# A nanobody against a helical face of YcgZ

The nanobody covers a mostly helical surface of YcgZ, a two-component-system connector protein from Duffyella gerundensis. Leucines and other nonpolar residues lie there among charged side chains and a histidine. All structures and effects on binding here are a structure prediction model's estimates, and none has been measured.

Target sequence, possibly a single domain: MLQQRRTPEAEHTVSDYMQSSNDAFPSSQETLGHIVTDIIRAGETVSRKAICAKLLARLSDNQDPELEKQYHELIALLLGRE

Starting nanobody: QVQLVEYGGGSVQAGGYLRLSCVASGSDVSLYYMGWYRQAPGKERELVASIIRSGRTYYADSVKGRFTISRDNAKNTVYLQMNSLKPEDTAVYYCAAMQLGPGIEDYWGQGTQVTVSS

Backbone model:
Amino acid sequence: MLQQRRTPEAEHTVSDYMQSSNDAFPSSQETLGHIVTDIIRAGETVSRKAICAKLLARLSDNQDPELEKQYHELIALLLGRE
Amino acid sequence: QVQLVEYGGGSVQAGGYLRLSCVASGSDVSLYYMGWYRQAPGKERELVASIIRSGRTYYADSVKGRFTISRDNAKNTVYLQMNSLKPEDTAVYYCAAMQLGPGIEDYWGQGTQVTVSS
């Protein structure tokens, strides 16, 4: 099994560490980690609202129903906590 | 900016139906990610259904196929049609509007009670 190998230029390529065979996609924790990393790299402050803003932006661009489900649920979790 | 008021809650027997309305003022619903959330006593608030600016919808697994969210921009109103109601749907239902700003801006209604008797 090629745990670290992907079909890099195909439309079904995911992150380098994920195997594509079993339709693995990021856990909620991995998604949050990627978003926090993006915020930090952009020089922005990490906050609940900043994370929600990134999730909302992803909903605008995303067409994968399972990822959309994850994004909606994460937004609900983060907005429910003021 | 936007103010949200929910209507249409009440008591119904299992298998029945209700339609909730979320009437907005101060801004247009078409500018927001709109959603219905619910909270039962002693439980976390959970997303029920949402409609994004493009009109695409999302439903929680527990309500998929039974509930329908819709948006009427002319009336500045978002609806939740709830069919085949179950006792576990009993909760306070909240309408929420969200948009991007320097982070995210979120606005909430006061909630409306839905009670489903077995």
């Amino acid at each position: 099994m090629l745990q670290q190998r992907r079909t890099p230029e195909a439309e079904h390529t995911v992150s380098d560490y994920m195997q594509s065979s079993n339709d693995a996609f990021p856990s909620s924790q991995e998604t949050l980690g990627h978003i926090v990393t993006d915020i930090i790299r952009a020089g922005e402050t990490v906050s609940r609202k900043a994370i929600c803003a990134k999730l909302l932006a992803r909903l605008s661009d995303n067409q994968d129903p399972e990822l959309e489900k994850q994004y909606h649920e994460l937004i609900a979790l983060l907005l429910g906590r003021e | 900016q936007v103010q949200l008021v929910e209507y249409g809650g009440g008591s119904v027997q299992a298998g029945g139906y209700l339609r909730l309305s979320c009437v907005a003022s101060g801004s247009d619903v078409s500018l927001y990610y709109m959603g219905w959330y619910r909270q039962a006593p002693g439980k976390e608030r959970e997303l029920v259904a949402s409609i994004i600016r493009s009109g695409r919808t999302y439903y929680a697994d527990s309500v998929k196929g039974r509930f329908t969210i819709s948006r009427d921009n002319a009336k500045n109103t978002v609806y939740l049609q709830m069919n085949s109601l179950k006792p576990e749907d009993t909760a306070v239902y909240y309408c929420a509007a969200m948009q991007l700003g320097p982070g995210i801006e979120d606005y909430w209604g006061q909630g409306t009670q839905v009670t489903v008797s077995s």

Numbering is sequential along each chain, without an antibody scheme. Every substitution is in the nanobody, and each variant is compared with the baseline, the best design so far.

## Contacts across the three CDR loops

What does p.Arg56Trp do to predicted affinity? In CDR2, Arg56 forms a salt bridge with target Glu68 and hydrogen bonds to the backbone of target Leu59 and Asn62.

It reduces it, and no reliable binding pose emerges. Tryptophan cannot replace the salt bridge, and its rigid bulk probably suits this polar spot poorly.

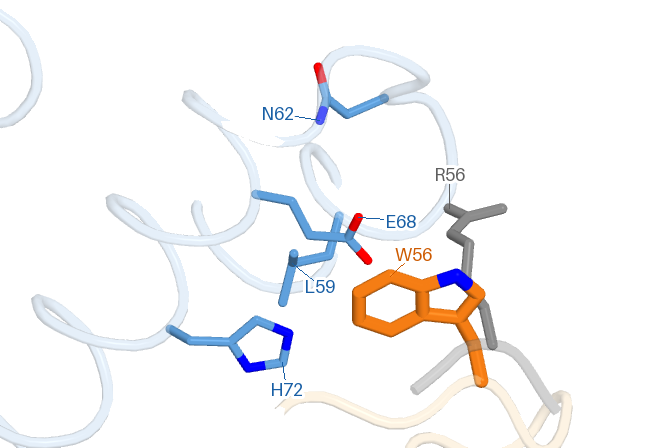
The p.Arg56Trp site near target Leu59, Asn62, Glu68 and His72, with the old side chain gray, the new one orange and target residues blue. Here and below, any dashes link polar atoms that lie close in one sampled model; the description keeps to bonds found in a majority of the models.

Should p.Met98Leu, p.Ile104Leu and p.Asp106Glu, all in CDR3, go forward? Met98 rests on target Ile75 and Leu79, Ile104 on target Lys49, Cys52 and Leu56, and Asp106 on target Leu79.

Yes; they seem to boost predicted binding, and become the baseline. Leu98 keeps Leu79, while Leu104 trades Leu56 for Ala53. Glu106 still touches Leu79 and adds a salt bridge to target Arg48 and a hydrogen bond to the backbone of target Gly80. Its extra reach may help, though the three changes are not separated.

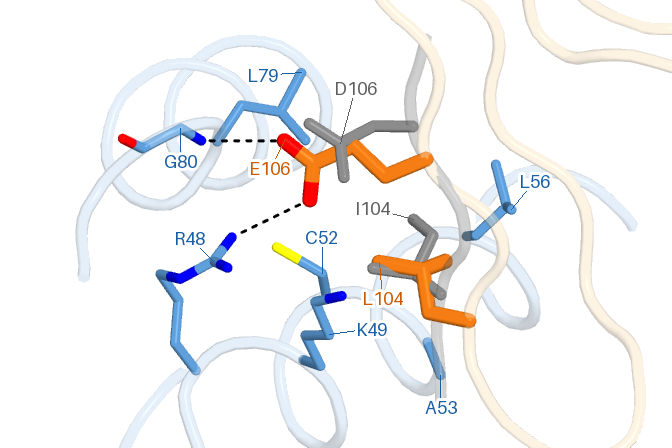
p.Ile104Leu and p.Asp106Glu near target Arg48, Lys49, Cys52, Leu79 and Gly80.

True or false: p.Tyr33Met, p.Arg56Gln and p.Leu98Val lower predicted affinity? Tyr33 in CDR1 touches target Leu56, Leu59, His72 and Ile75 and hydrogen bonds to His72. Arg56 holds target Glu68 and Asn62, and Leu98 meets target Leu79.

True, the variant is expected to bind less well. Met33 retains only Leu56, Gln56 hydrogen bonds to Glu68, and Val98 touches Leu56 and Leu79. Losing the broad aromatic ring is one plausible cost.

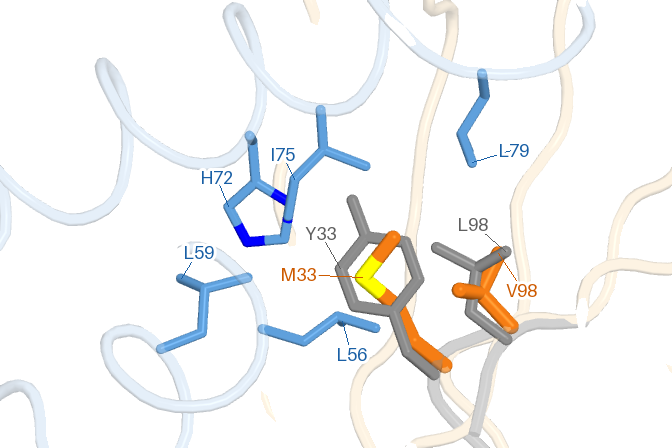
p.Tyr33Met and p.Leu98Val beside target Leu56, Leu59, His72, Ile75 and Leu79.

Agree or disagree: p.Ser50Thr, p.Tyr58Phe and p.Leu104Met make a better predicted binder? In CDR2, Ser50 hydrogen bonds to target His72, while Tyr58 lies against target Lys69 and His72 and hydrogen bonds to Glu73. Leu104 touches target Lys49, Cys52 and Ala53.

Disagree; it is predicted to be about equal, so the baseline stays. Thr50 preserves the hydrogen bond, Phe58 keeps the packing without the Glu73 bond, and Met104 exchanges Ala53 for Leu56. The ring at 58 may matter more than its hydroxyl.

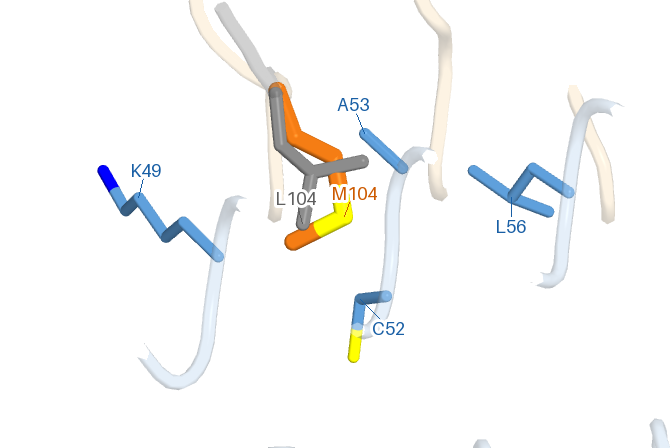
p.Leu104Met beside target Lys49, Cys52, Ala53 and Leu56.

## CDR2 around target Glu68 and His72

Are p.Ile52Gln, p.Arg56Thr and p.Tyr58Leu good or bad news? Ile52 grazes target Leu59 and His72, Arg56 holds target Glu68 and Asn62, and Tyr58 spans target Lys69, His72 and Glu73.

Bad news: predicted binding suffers greatly. Gln52 gains a hydrogen bond to Glu68, but Thr56 hardly reaches that residue. Leu58 stays against Lys69 and His72 without bonding to Glu73, and the nanobody's Tyr33 loses target Ile75. Several weakened contacts probably add up.

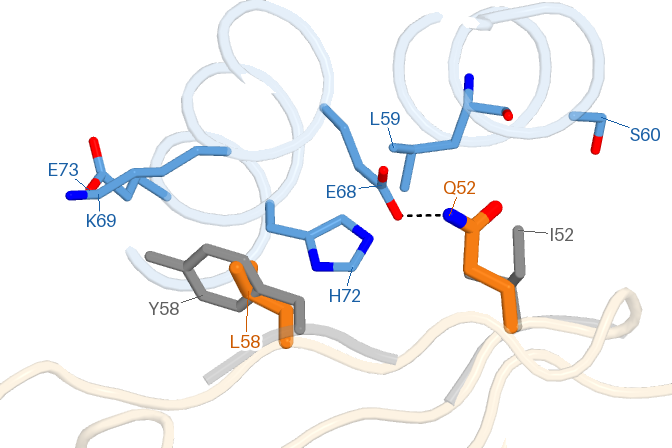
p.Tyr58Leu and p.Ile52Gln near target Leu59, Glu68, Lys69, His72 and Glu73.

How do p.Asp28Val and p.Arg56Ser affect predicted affinity? Asp28 in CDR1 has no lasting target contact, while Arg56 still holds target Glu68 and Asn62.

They raise it, and both enter the baseline. Val28 also stays off the target, while Ser56 hydrogen bonds to Glu68 and His72. The nanobody's Tyr33 shifts from Leu59 and His72 toward Leu79, its Ile52 settles on Leu59, and its Leu98 gains Leu56. A small, unbranched hydroxyl side chain may allow a closer fit, although Val28 could contribute indirectly.

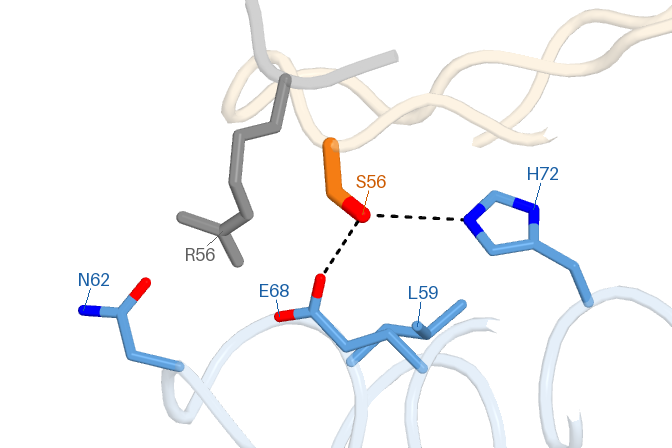
p.Arg56Ser near target Leu59, Asn62, Glu68 and His72.

Should p.Ser50Arg and p.Thr57Ser be adopted? Ser50 hydrogen bonds to target His72, which Thr57 only brushes.

No; predicted binding falls sharply, and the model cannot place the nanobody with confidence. Arginine is probably too large for a site where serine and threonine fit, though Ser57 is not tested alone.

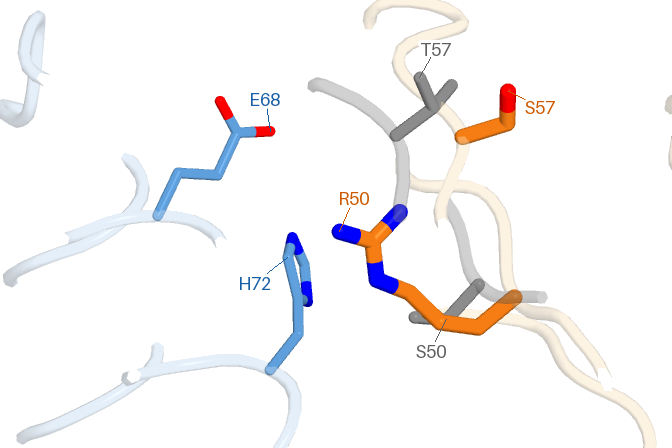
p.Ser50Arg and p.Thr57Ser near target Glu68 and His72.

## The nonpolar patch and its polar borders

True or false: p.Tyr33Val and p.Glu106Ser lower predicted affinity? Tyr33 now covers target Leu56, Ile75 and Leu79. Glu106 engages target Arg48, Leu79 and the Gly80 backbone.

True, and the predicted loss is large. Val33 only skims His72 and Ile75, and Ser106 bonds to target Glu82 instead. The nanobody's Tyr32 and Tyr37 gain contacts, but its Ser56 and Tyr58 both lose His72. The shorter side chains seem to let the interface shift.

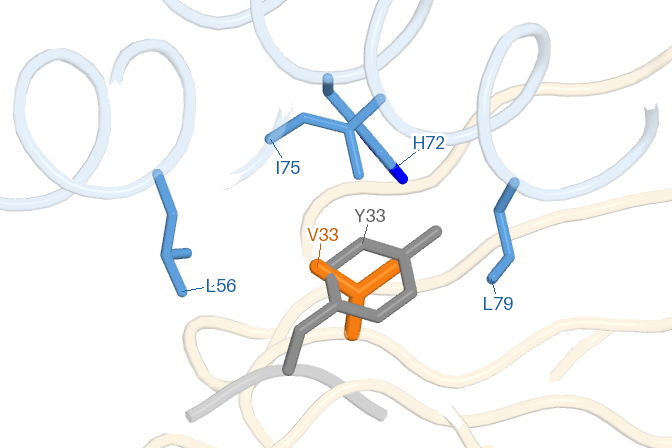
p.Tyr33Val beside target Leu56, His72, Ile75 and Leu79.

Agree or disagree: p.Tyr33Leu, p.Ile52Gln and p.Thr57Arg make a better predicted binder? Tyr33 covers target Leu56, Ile75 and Leu79, Ile52 rests on target Leu59, and Thr57 brushes target His72.

Disagree; it is expected to bind worse. Leu33 keeps only Leu56, Gln52 and Arg57 make glancing contacts, and the nanobody's Ser56 loses both hydrogen bonds. Leucine apparently cannot span the patch as tyrosine does, though the CDR2 changes may share the blame.

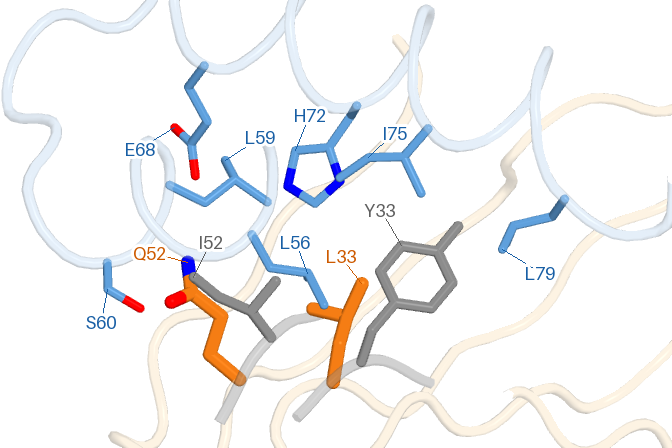
p.Tyr33Leu and p.Ile52Gln near target Leu56, Leu59, Glu68, Ile75 and Leu79.

Are p.Ser50Asn and p.Tyr58Leu good or bad news? Ser50 hydrogen bonds to target His72, and Tyr58 lies along target Lys69, His72 and Glu73, bonding to the last.

Bad news: modelled binding is much weaker. Asn50 touches His72 without a hydrogen bond, Leu58 loses Lys69 and the Glu73 bond, and the nanobody's Ser56 also loses its bond to His72. Disrupting the arrangement around this histidine is the likely cost.

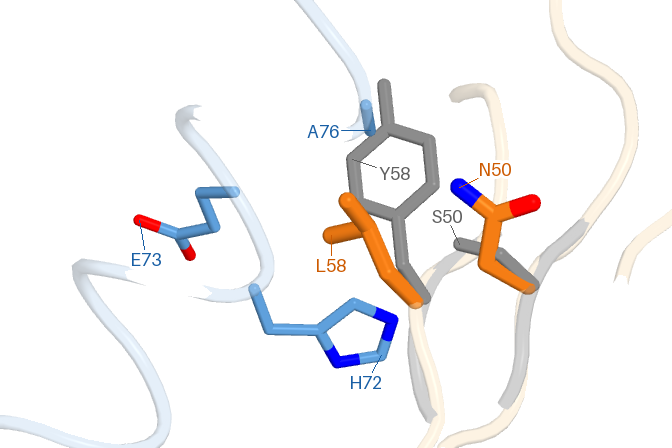
p.Tyr58Leu and p.Ser50Asn near target His72, Glu73 and Ala76, with the old binder laid onto the new pose.

What do p.Gln99Ile, p.Leu100Arg and p.Glu106Ala do to predicted affinity? In this baseline, CDR3 residues Gln99 and Leu100 make no persistent contact, while Glu106 engages target Arg48, Leu79 and Gly80.

They reduce it greatly. Ile99 and Arg100 find no stable partner, and Ala106 only grazes Lys49 and Leu79. The nanobody's framework residues Tyr37 and Trp108 lose Leu79 and Gly80, respectively. Removing the glutamate may loosen this whole edge.

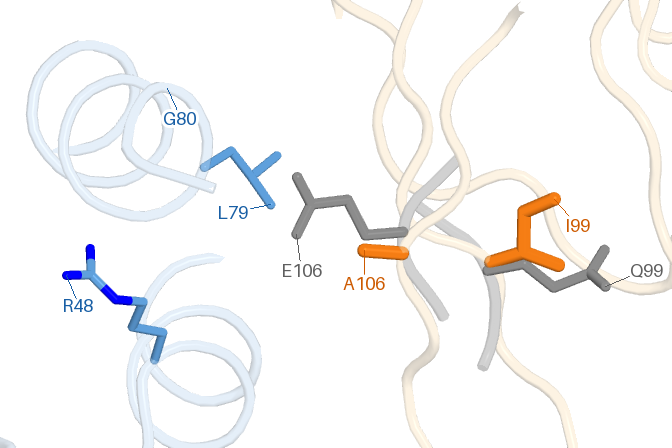
p.Glu106Ala and p.Gln99Ile, with target Arg48, Leu79 and Gly80.

Should p.Tyr33Arg, p.Leu104Ile and p.Glu106Arg go forward? Tyr33 covers target Leu56, Ile75 and Leu79, Leu104 touches target Lys49, Cys52 and Leu56, and Glu106 pairs with target Arg48.

No; they severely undermine predicted binding, leaving no trustworthy pose. Arg33 would put charge on a nonpolar patch, and Arg106 would face another arginine. Ile104 seems less suspect, since the starting design accommodates it.

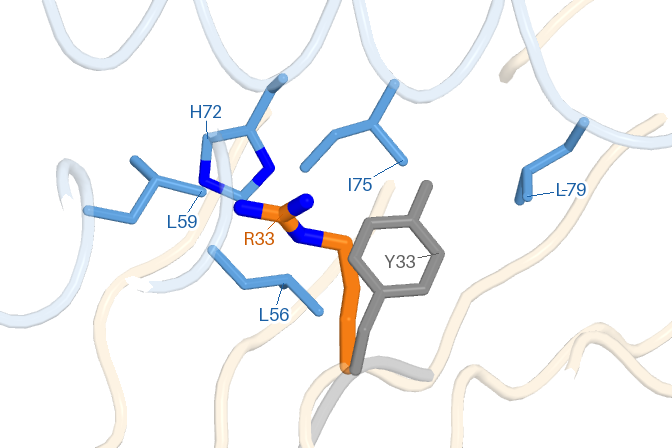
p.Tyr33Arg laid onto the earlier design's pose, near target Leu56, Ile75 and Leu79.

True or false: p.Tyr33Lys, p.Tyr58Thr and p.Glu106Pro lower predicted affinity? The old residues respectively touch the target's Leu56, Ile75 and Leu79; Lys69, His72 and Glu73; and Arg48, Leu79 and Gly80.

True, by a wide predicted margin, and the pose is again uncertain. Two aromatic rings and a carboxylate disappear together, and proline may also distort the backbone, so no single cause stands out.

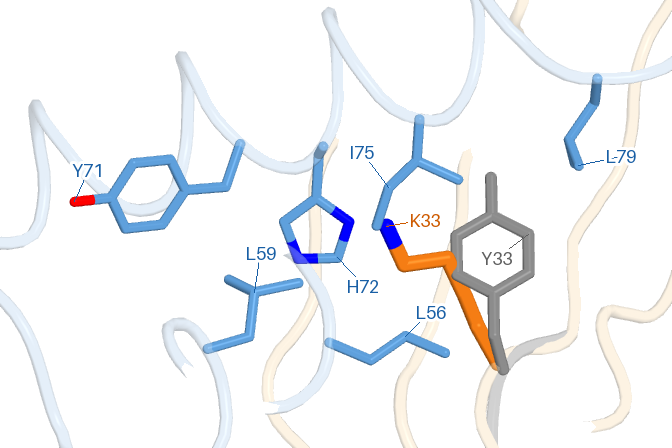
p.Tyr33Lys laid onto the earlier design's pose, near target Leu56, Tyr71, Ile75 and Leu79.

## Around target Leu59 and the rim

Agree or disagree: p.Ile52Thr makes a better predicted binder? Ile52 rests on target Leu59.

Agree, it is expected to bind better and becomes the baseline. Thr52 touches the same leucine, so the contacts do not explain the gain. A smaller, partly polar branched side chain may simply fit more comfortably.

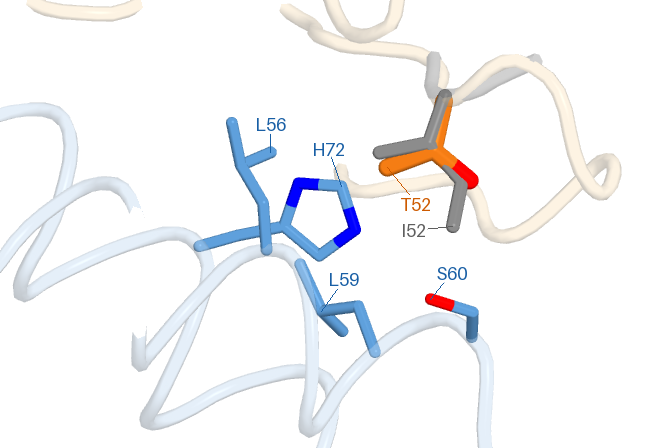
p.Ile52Thr near target Leu56, Leu59, Ser60 and His72.

Are p.Ser54Ile, p.Leu98Met and p.Glu106Leu good or bad news? Ser54 in CDR2 skims target Leu59 and Ser60, and Leu98 touches target Leu56 and Leu79. Glu106 now holds target Leu79 and Gly80, without the salt bridge.

Bad news: predicted binding drops steeply. Ile54 meets Ser60 and Met98 keeps both leucines. Leu106 retains Leu79 but its side chain cannot hydrogen bond to Gly80, and the nanobody's Tyr33 and Trp108 lose Leu79 and Gly80, respectively. Nonpolar packing alone seems insufficient at 106.

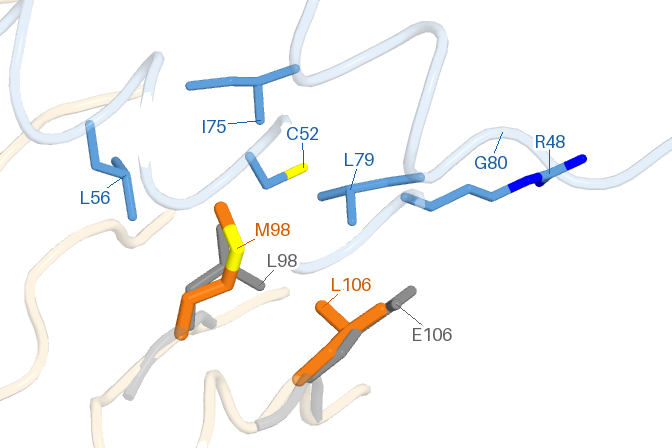
p.Leu98Met and p.Glu106Leu near target Arg48, Leu56, Leu79 and Gly80.

What does p.Thr52Ser do to predicted affinity? Thr52 lies against target Leu59.

It reduces it. Ser52 still touches Leu59, so the contacts again leave the change unexplained. Threonine's methyl group may supply packing that serine lacks.

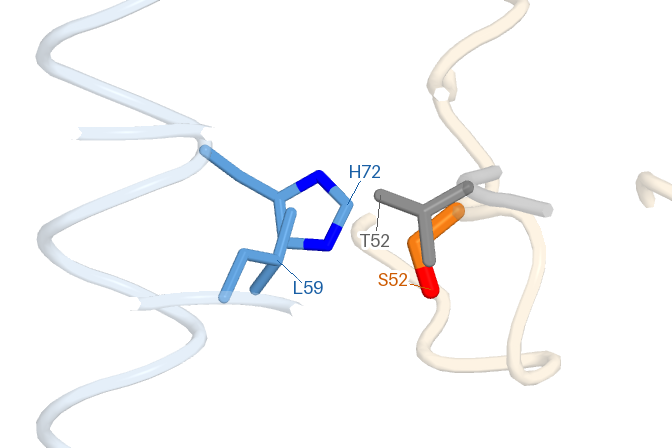
p.Thr52Ser beside target Leu59 and His72.

Should p.Pro102Asp be adopted? Pro102 in CDR3 has no consistent target contact.

It is optional; predicted binding is about the same, and the baseline keeps proline. Asp102 also stays clear of the target, which probably explains the tolerance.

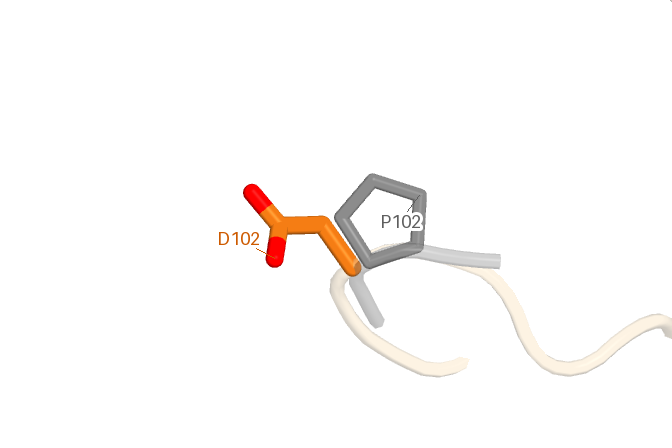
p.Pro102Asp, with no target residue close enough to draw.

True or false: p.Tyr32Asn, p.Arg53Ser and p.Thr57Ile lower predicted affinity? Tyr32 in CDR1 grazes target Leu56. In CDR2, Arg53 has no lasting contact and Thr57 brushes target His72.

False; the variant is predicted to bind better, and all three are kept. Asn32 and Ile57 make the same light contacts and Ser53 makes no steady one, so the contacts offer no explanation.

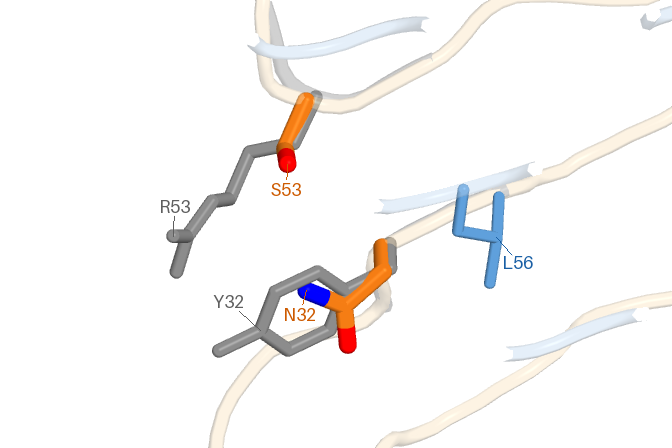
p.Tyr32Asn and p.Arg53Ser, with target Leu56.

## The resulting interface

That variant is the best overall, with a confidently modelled interface and far better predicted binding than the start. It carries p.Asp28Val, p.Tyr32Asn, p.Ile52Thr, p.Arg53Ser, p.Arg56Ser, p.Thr57Ile, p.Met98Leu, p.Ile104Leu and p.Asp106Glu.

Final nanobody: QVQLVEYGGGSVQAGGYLRLSCVASGSVVSLNYMGWYRQAPGKERELVASITSSGSIYYADSVKGRFTISRDNAKNTVYLQMNSLKPEDTAVYYCAALQLGPGLEEYWGQGTQVTVSS

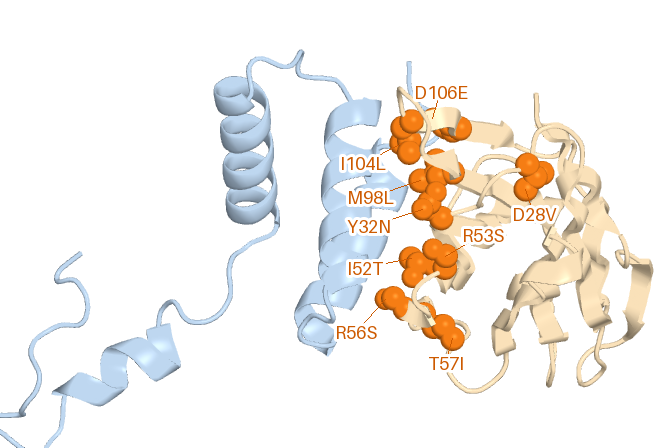
The final complex, with the target pale blue, the nanobody pale orange and side chains that differ from the start as orange spheres.

What does this target want from a binder? Over its nonpolar patch of Leu56, Ile75 and Leu79, the predictions favor tyrosine at nanobody position 33, supported by leucines at 98, 100 and 104 that extend the packing to target Cys52 and Ala53. Framework Tyr37, Leu47 and Trp108 cover target Ala76, Leu79 and Gly80, and framework Asp61 pairs with target Lys69.

Around target Glu68 and His72, the predictions favor small hydroxyl side chains, serine or threonine at 50 and serine at 56, beside an aromatic ring at 58. Threonine at 52 suits target Leu59, and glutamate at 106 reaches the target's Gly80 backbone.

They disfavor tryptophan at 56, serine in place of threonine at 52, and variants with larger side chains at 50, nonaromatic residues at 33 or 58, or no acid at 106. That last group comes from combined substitutions, so each individual preference is an inference.